# Shaping a nanobody against an ABM domain protein

The target is an ABM domain-containing protein from Alphaproteobacteria, and the sequence shown may be one domain of it. The binding site combines a largely hydrophobic helical surface with a neighbouring strand and the loop leading into it.

Target sequence: MSEHVHLIARLVPRVGQELALAQAMTSITPAVRGEPGCLAYTAHESRERPGTIVMYEVWESQAALDIHADGPNFRALAARFDELLGEPLAIELLHKIA

Starting nanobody (VHH): EVQLVESGGRLVRTGGSLRLSCAASGYTSNTYGMGWFRQAPGKEREVVAAIHVRFNVPWYADSVKGRFTISRDNAKNTVYLQMNSLKPEDTAVYYCARSDRSGSGWTPPEDYDYWGQGTQVTVSS

Predicted structure:
């Protein structure tokens, strides 16, 4: 049985793009939650690094995540990363322990 | 057993173009990031471009944005750096690097586990 894929993604805004980044992530969230195999997709602002967005995501399988990564929602968002982000997108895969 | 082999570095004139290649061997499913770094004499090694291999998301240092493009081929065993509009300040040894670490932004050299031997790029005025 395939294990669910858990991850966090860290998006650090370019100086002056903090609101635009938060709005982009808020705007995309309902669409991504409707994608096949999306079990959780939640945006958070870091309390330690104001403006930084941390996504917590759960996907039914690696295949579901791969489809999302190639899909229209993520591609549209990624096309704005040069404008929105001041650091590269950082993604950490997680193992669930409890 | 992971080996990275750069090729394509040479002497070019200001305004010229050059494509660097990085062939990877000893592939594992744990590769998360690939990057190009450069080091000029007397300077620290600096990131030029990086790519998140699973999400196919490139990143560029501001000094090369619009001029350089990082890409992977369909087989995902080779990473390229297309360098256009070259300037004398682009003169450096260019290194390909691979990270098996998730959670990294892959800008500092410490985030990379494997390095090529480097290829010299010289841009003449």
């Amino acid at each position: 049985m395939s294990e669910h894929v858990h991850l966090i993604a860290r998006l650090v805004p370019r100086v002056g793009q903090e609101l635009a980044l938060a709005q982009a992530m808020t705007s995309i969230t309902p669409a991504v939650r409707g994608e096949p195999g999306c079990l959780a997709y939640t945006a958070h602002e870091s309390r330690e690094r104001p403006g930084t967005i941390v996504m917590y995501e759960v996907w039914e399988s690696q295949a579901a995540l791969d489809i999302h990564a190639d899909g229209p929602n993520f591609r549209a968002l990624a096309a704005r990363f040069d404008e929105l982000l001041g650091e590269p997108l950082a993604i950490e895969l997680l193992h669930k322990i409890a | 057993e992971v080996q990275l082999v750069e090729s394509g570095g040479r002497l070019v004139r200001t305004g010229g173009s050059l494509r660097l290649s990085c062939a990877a061997s000893g592939y594992t499913s744990n590769t998360y990031g690939m990057g190009w770094f450069r080091q000029a004499p007397g300077k620290e090694r600096e990131v030029v471009a990086a790519i998140h291999v699973r999400f196919n998301v490139p990143w560029y240092a501001d000094s090369v944005k619009g001029r350089f493009t990082i890409s992977r081929d369909n087989a995902k065993n080779t990473v390229y750096l297309q360098m256009n509009s070259l300037k004398p300040e682009d003169t450096a040894v260019y290194y390909c690097a691979r990270s098996d670490r998730s959670g990294s932004g892959w800008t500092p050299p410490e985030d990379y586990d494997y390095w090529g031997q480097g290829t010299q790029v010289t841009v003449s005025s």

Every structure and outcome here is computed, and none comes from a measurement. Residues are numbered sequentially along each chain, not by an antibody scheme.

At the start, the binder's CDR2 sets His52, Phe55 and Val57 against a patch that includes target Leu65, Phe74, Phe81, Leu89 and Ile91. Binder Tyr32 in CDR1 and Gly103 in CDR3 meet the target's strand at Leu93 and Ile91, respectively. Each round modifies the best design so far and is compared with it.

## CDR2 and the loops beside it

Round 1: what does Trp59Tyr + Ser102Lys do to the binder?

Result: Predicted binding is greatly reduced, and the starting design stays. Trp59 in CDR2 lies against target Gly86, Glu87 and Pro88, while Ser102 in CDR3 grazes the strand. The variant has no reliable placement on the target. A smaller ring may cover the loop less well, or lysine may crowd the strand.

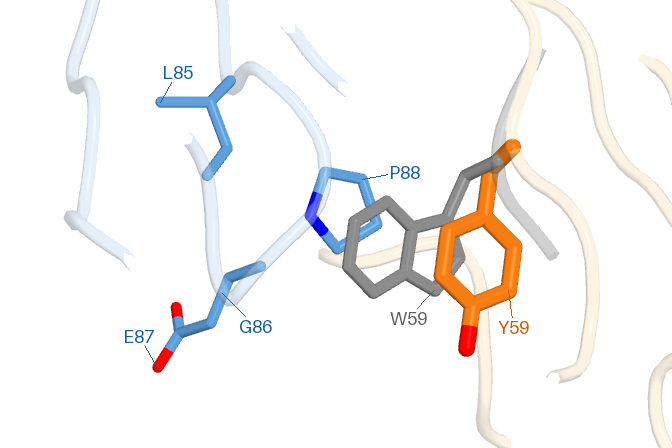
Trp59Tyr, with the old side chain in gray, the new one in orange and target Leu85, Gly86, Glu87 and Pro88 in blue. These views use one predicted model apiece and draw its polar contacts as dashes; the description keeps to bonds found in a majority of the models.

Round 2: how does Ser29Asp + His52Leu fare?

Result: Predicted affinity is higher, and both swaps are kept. His52 rests on target Ile91, whereas leucine reaches both Leu89 and Ile91, plausibly a better match for these aliphatic side chains. Binder Arg54 also gains a salt bridge to target Asp66. Position 29 in CDR1 makes no lasting contact either way, but may still contribute.

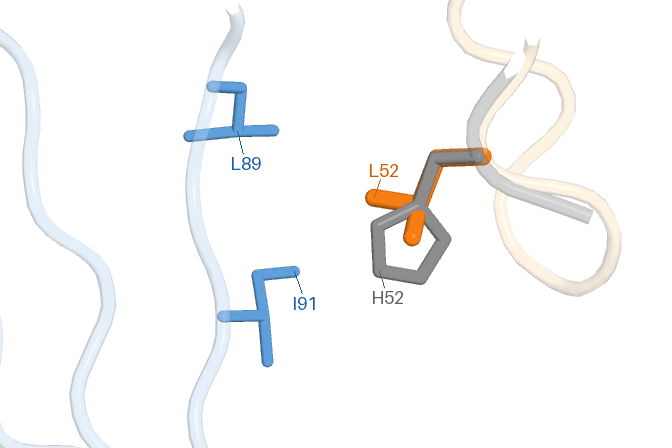
His52Leu beside target Leu89 and Ile91.

Round 3: what follows from Gly103Leu + Thr107Met in CDR3?

Result: The pair underperforms in silico and is dropped. Gly103 forms a backbone-to-backbone hydrogen bond with target Ile91. Leucine loses it and only brushes the strand, perhaps because a side chain holds the backbones apart. Methionine gives up the faint contact of Thr107 with target Pro88.

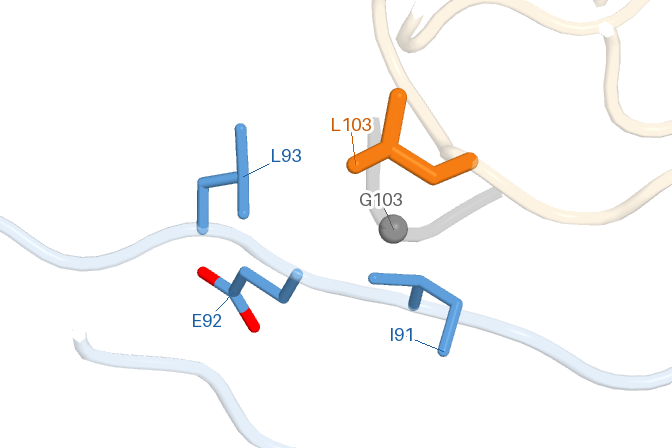
Gly103Leu with target Ile91, Glu92 and Leu93.

Round 4: what about Arg54Asp + Thr107Val?

Result: Predicted binding is improved, and both swaps carry forward. Valine replaces threonine's hydroxyl with a methyl and settles against target Pro88, which probably suits that nonpolar ring. Asp54 loses arginine's contact with target Gln62 and its salt bridge to Asp66, only skimming Ala69 and Leu93. Binder Phe55 also leaves target Ala69. The salt bridge appears dispensable, though neither swap can be credited alone.

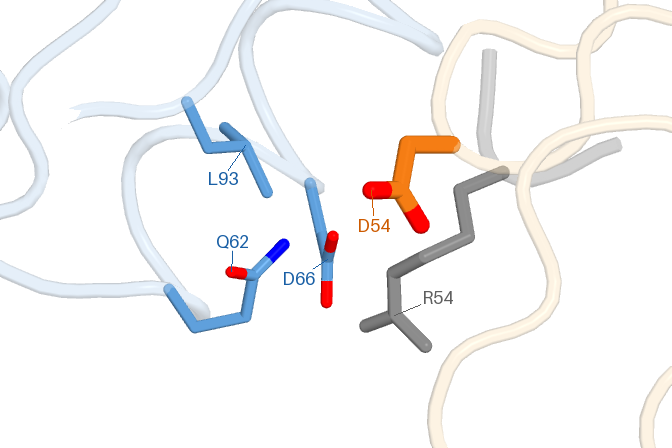
Arg54Asp with target Gln62, Asp66 and Leu93.

## CDR1 and its CDR2 neighbours

Round 5: does Asp29Ser + Thr31Val help or hurt?

Result: Predicted affinity is lower, so Asp29 and Thr31 stay. Neither CDR1 position holds a steady contact before or after, which leaves the decline unexplained.

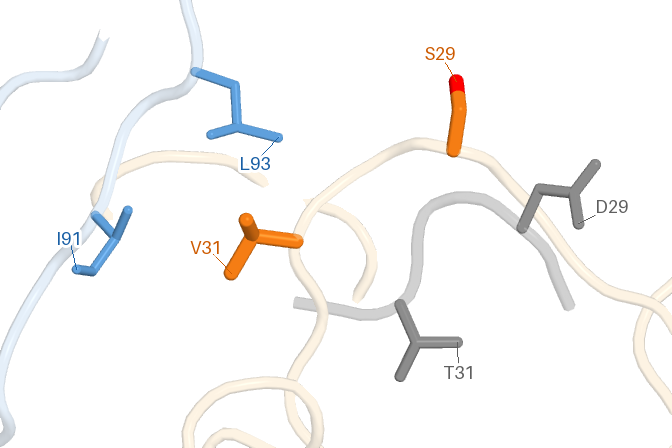
Thr31Val and Asp29Ser with target Ile91 and Leu93, the old binder overlaid on the new pose.

Round 6: what does one added methyl group, Gly33Ala, do?

Result: By the model, this variant is less likely to bind, and Gly33 stays. Neither residue engages the target. Glycine may allow a CDR1 shape that alanine disturbs, but the contacts cannot confirm this.

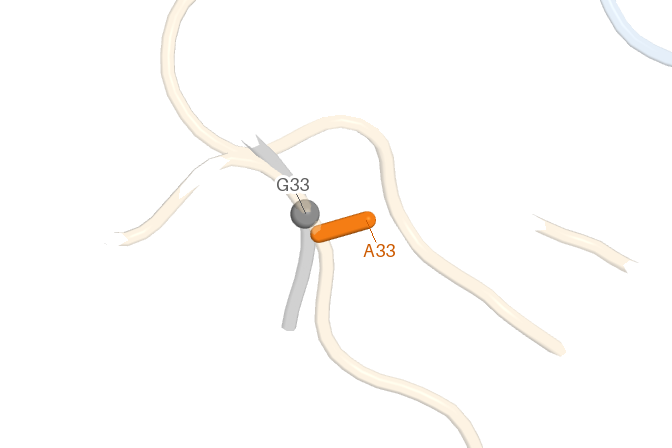
Gly33Ala, with no target residue near enough to draw.

Round 7: how does the design respond to Tyr32Val + Asn56Val?

Result: The pair is predicted to be severely damaging and is discarded. In the best design so far, Tyr32 leans on target Ile91 and hydrogen bonds to its backbone, while Asn56 in CDR2 has a backbone hydrogen bond with target Arg75. No dependable complex emerges for the variant. Valine lacks tyrosine's reach and hydroxyl, and its branching might distort CDR2 at position 56.

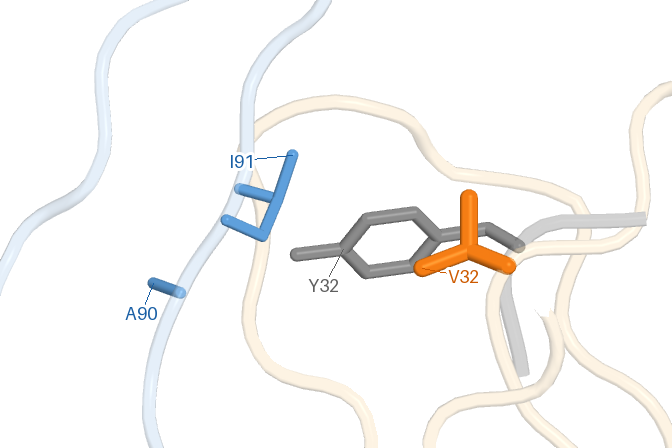
Tyr32Val beside target Ala90 and Ile91.

Round 8: what happens when Phe55Val + Val57Trp redistributes bulk within CDR2?

Result: Predicted affinity is far lower, and neither swap is kept. Phe55 nestles among target Leu65, Phe74 and Ile91, with a backbone hydrogen bond to Arg75, and Val57 meets target Phe74 and Phe81. The variant cannot be positioned with confidence. Both new residues are hydrophobic, which suggests that this patch also needs the right size in each place.

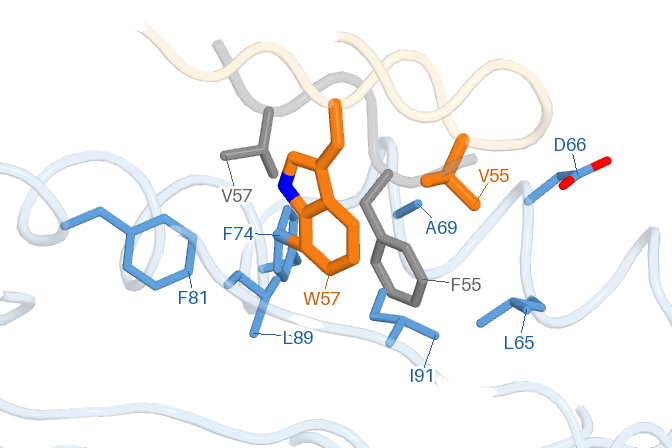
Phe55Val + Val57Trp among target Leu65, Asp66, Ala69, Phe74, Phe81, Leu89 and Ile91.

Round 9: what is the effect of Tyr32Lys alone?

Result: Predicted binding is reduced, so Tyr32 remains. Lysine loses both the packing and the hydrogen bond at target Ile91 and merely grazes Leu93. Binder Trp106 also loses its contact with target Pro88 and its hydrogen bond to the Leu89 backbone, although binder Phe55 regains target Ala69. This single swap suggests that tyrosine helps seat CDR3 as well as holding the strand.

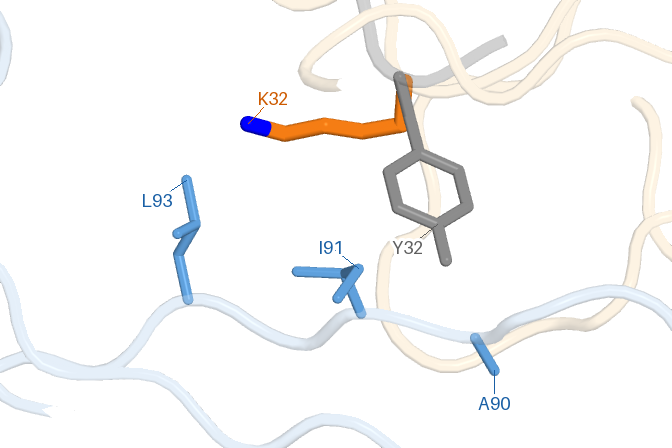
Tyr32Lys with target Ala90, Ile91 and Leu93.

Round 10: where does Thr31Val + Leu52His lead?

Result: It underperforms badly in silico and is set aside. Val31 reaches target Leu93, and His52 trades target Leu89 for Ile91. Other contacts appear, including a salt bridge from binder Asp62 to target Arg14, but Tyr32 releases target Ile91 and Phe55 leaves target Phe74. The gains seem a poor exchange for those aromatic contacts.

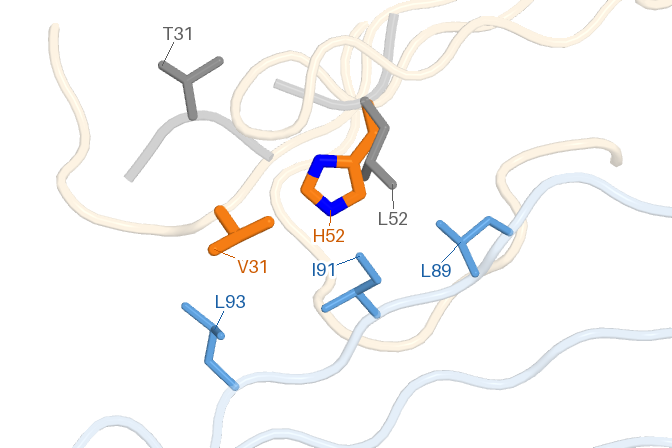
Leu52His and Thr31Val with target Leu89, Ile91 and Leu93.

## CDR3 along the target's strand

Round 11: how does Gly103Thr + Ser104Thr compare?

Result: The model makes it much less likely to bind, and it is dropped. Thr103 only brushes target Ala90, and Thr104 makes a faint new contact with target Pro88. The backbone hydrogen bond to target Ile91 passes from binder position 103 to Ser102, and Tyr32 loses its own bond there. Branched side chains may push the loop out of register.

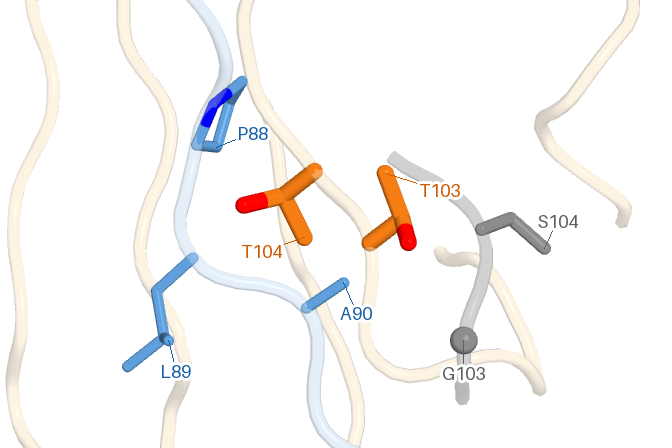
Gly103Thr + Ser104Thr with target Pro88, Leu89 and Ala90, the old binder overlaid on the new pose.

Round 12: what does Ser102Phe bring?

Result: Predicted binding is sharply reduced, and Ser102 stays. Where serine skims the strand, phenylalanine presses against target Ile8, Arg10, Ala90, Ile91 and Glu92. However, binder Tyr32 and Gly103 both lose their hydrogen bonds to target Ile91, and Tyr32 its packing there. The ring probably wins its contacts by displacing more valuable ones.

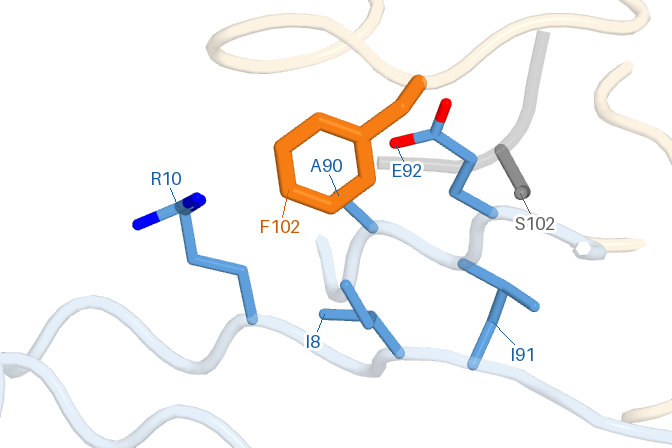
Ser102Phe with target Ile8, Arg10, Ala90, Ile91 and Glu92, the old binder overlaid on the new pose.

## The hydrophobic patch and the surrounding loops

Round 13: what comes of Leu52Asp + Pro108Asp?

Result: Predicted affinity is much lower, and both swaps are rejected. Leu52 rests on target Leu89, while aspartate hardly reaches Leu89 or Ile91. Binder Tyr32 and Trp106 lose their hydrogen bonds to the target backbone. A charge facing nonpolar residues is a likely cost. Position 108 has no stable contact in either form, but losing proline could loosen CDR3.

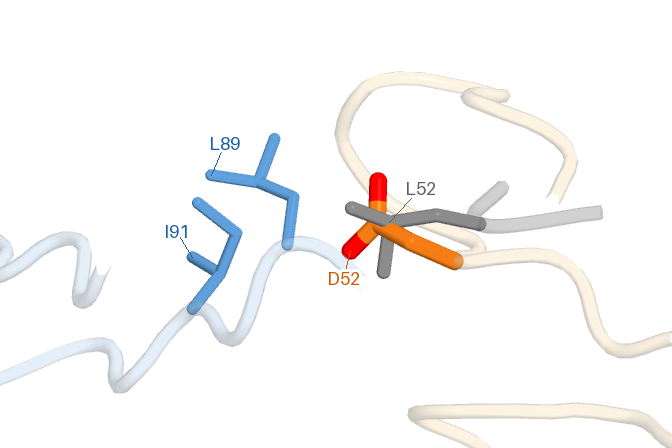
Leu52Asp beside target Leu89 and Ile91.

Round 14: how does Phe55Tyr + Gly103Phe perform?

Result: It is predicted to be highly damaging and is not kept. Tyr55 retains target Leu65 and Ile91 and adds Ala69, but loses Phe74 and the bond to Arg75. Phe103 forfeits the backbone bond to target Ile91 and just grazes Ala90. Binder Tyr32, Asn56 and Trp106 lose hydrogen bonds too. The added hydroxyl in a nonpolar patch, the bulk at 103, or both could be responsible.

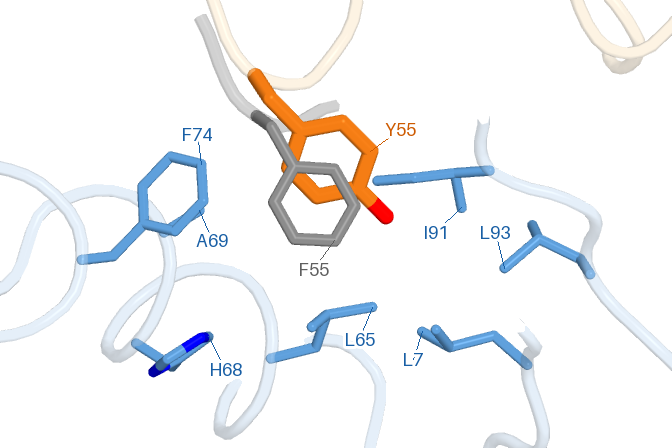
Phe55Tyr among target Leu7, Leu65, His68, Ala69, Phe74, Ile91 and Leu93.

Round 15: what does Asp111Asn, which removes a charge from CDR3, do?

Result: It outperforms the best design so far in silico and is kept. Neither residue contacts the target steadily, yet the binder shifts. Tyr32 moves its hydrogen bond from the backbone of target Ile91 to that of Leu93, and gains packing against Glu92 and Leu93. The benefit therefore seems indirect, perhaps through a change in how CDR3 sits.

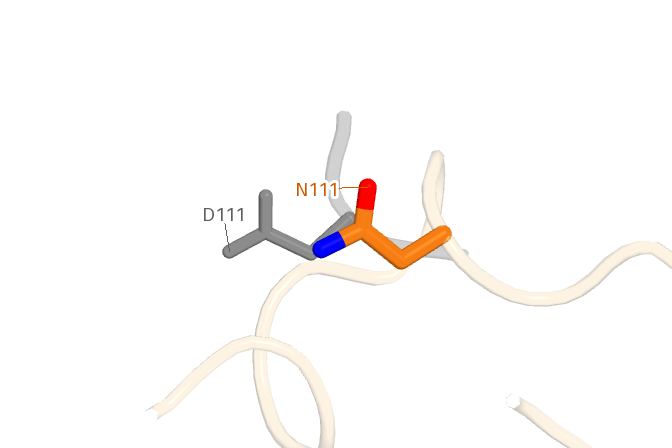
Asp111Asn, with no target residue near enough to draw.

Round 16: what happens with Tyr32Lys + Val57Phe?

Result: Predicted binding is greatly reduced, and the pair is dropped. Phe57 keeps target Phe74 and Phe81 and adds Ala78 and Leu89, but Lys32 loses tyrosine's whole hold on the strand. The binder shifts, and its Lys65 gains a salt bridge to target Asp82. Meanwhile Leu52 leaves target Leu89, and Asp54 leaves target Gln62 and Leu65. Round 9 makes lysine a likely contributor, while the effect of Phe57 alone is unknown.

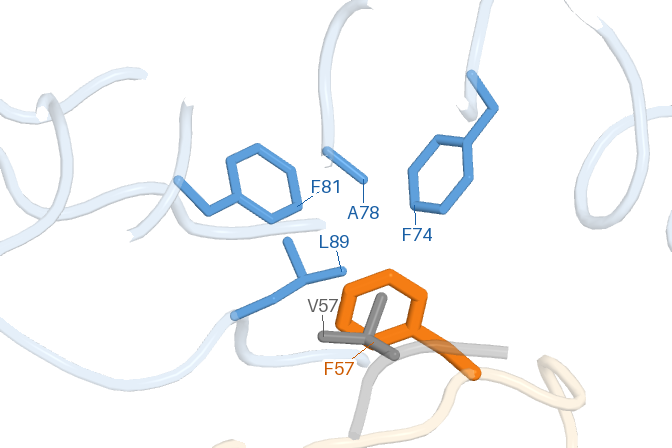
Val57Phe with target Phe74, Ala78, Phe81 and Leu89.

## The whole interface

The best design overall carries Ser29Asp + His52Leu + Arg54Asp + Thr107Val + Asp111Asn, and its predicted affinity is far higher than that of the starting nanobody.

Final sequence: EVQLVESGGRLVRTGGSLRLSCAASGYTDNTYGMGWFRQAPGKEREVVAAILVDFNVPWYADSVKGRFTISRDNAKNTVYLQMNSLKPEDTAVYYCARSDRSGSGWVPPENYDYWGQGTQVTVSS

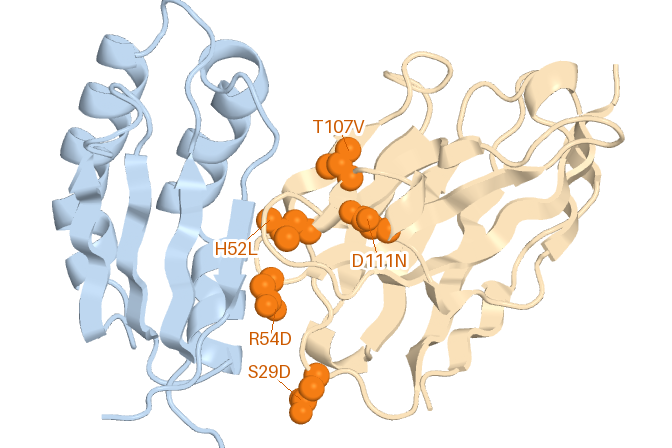
The final complex, with the target in pale blue, the binder in pale orange and side chains that differ from the start as orange spheres.

The predictions favor a hydrophobic CDR2 fitted to the target's patch: leucine at 52 against target Leu89 and Ile91, phenylalanine at 55 among Leu7, Leu65, Phe74, Leu89 and Ile91, and a compact valine at 57 against Phe74 and Phe81. Polar residues line the rim, where binder Asp54 hydrogen bonds to target Gln62, binder Asn56 and framework Arg72 engage target Asp70, and framework Asn74 meets target Asp66.

Along the strand and loop, they favor hydrogen bonds to the target backbone, from binder Tyr32 to Leu93, Gly103 to Ile91 and Trp106 to Leu89. A small residue at binder position 102 appears to leave room for these, and a small nonpolar one at 107 suits target Pro88.

The predictions argue against bulk at binder positions 33, 102 and 103, charge at 32 or 52, and reshuffled sizes at 55 and 57, although several of these were tried only in pairs. Above all, they favor keeping the backbone bonds and aromatic packing over adding contacts at their expense.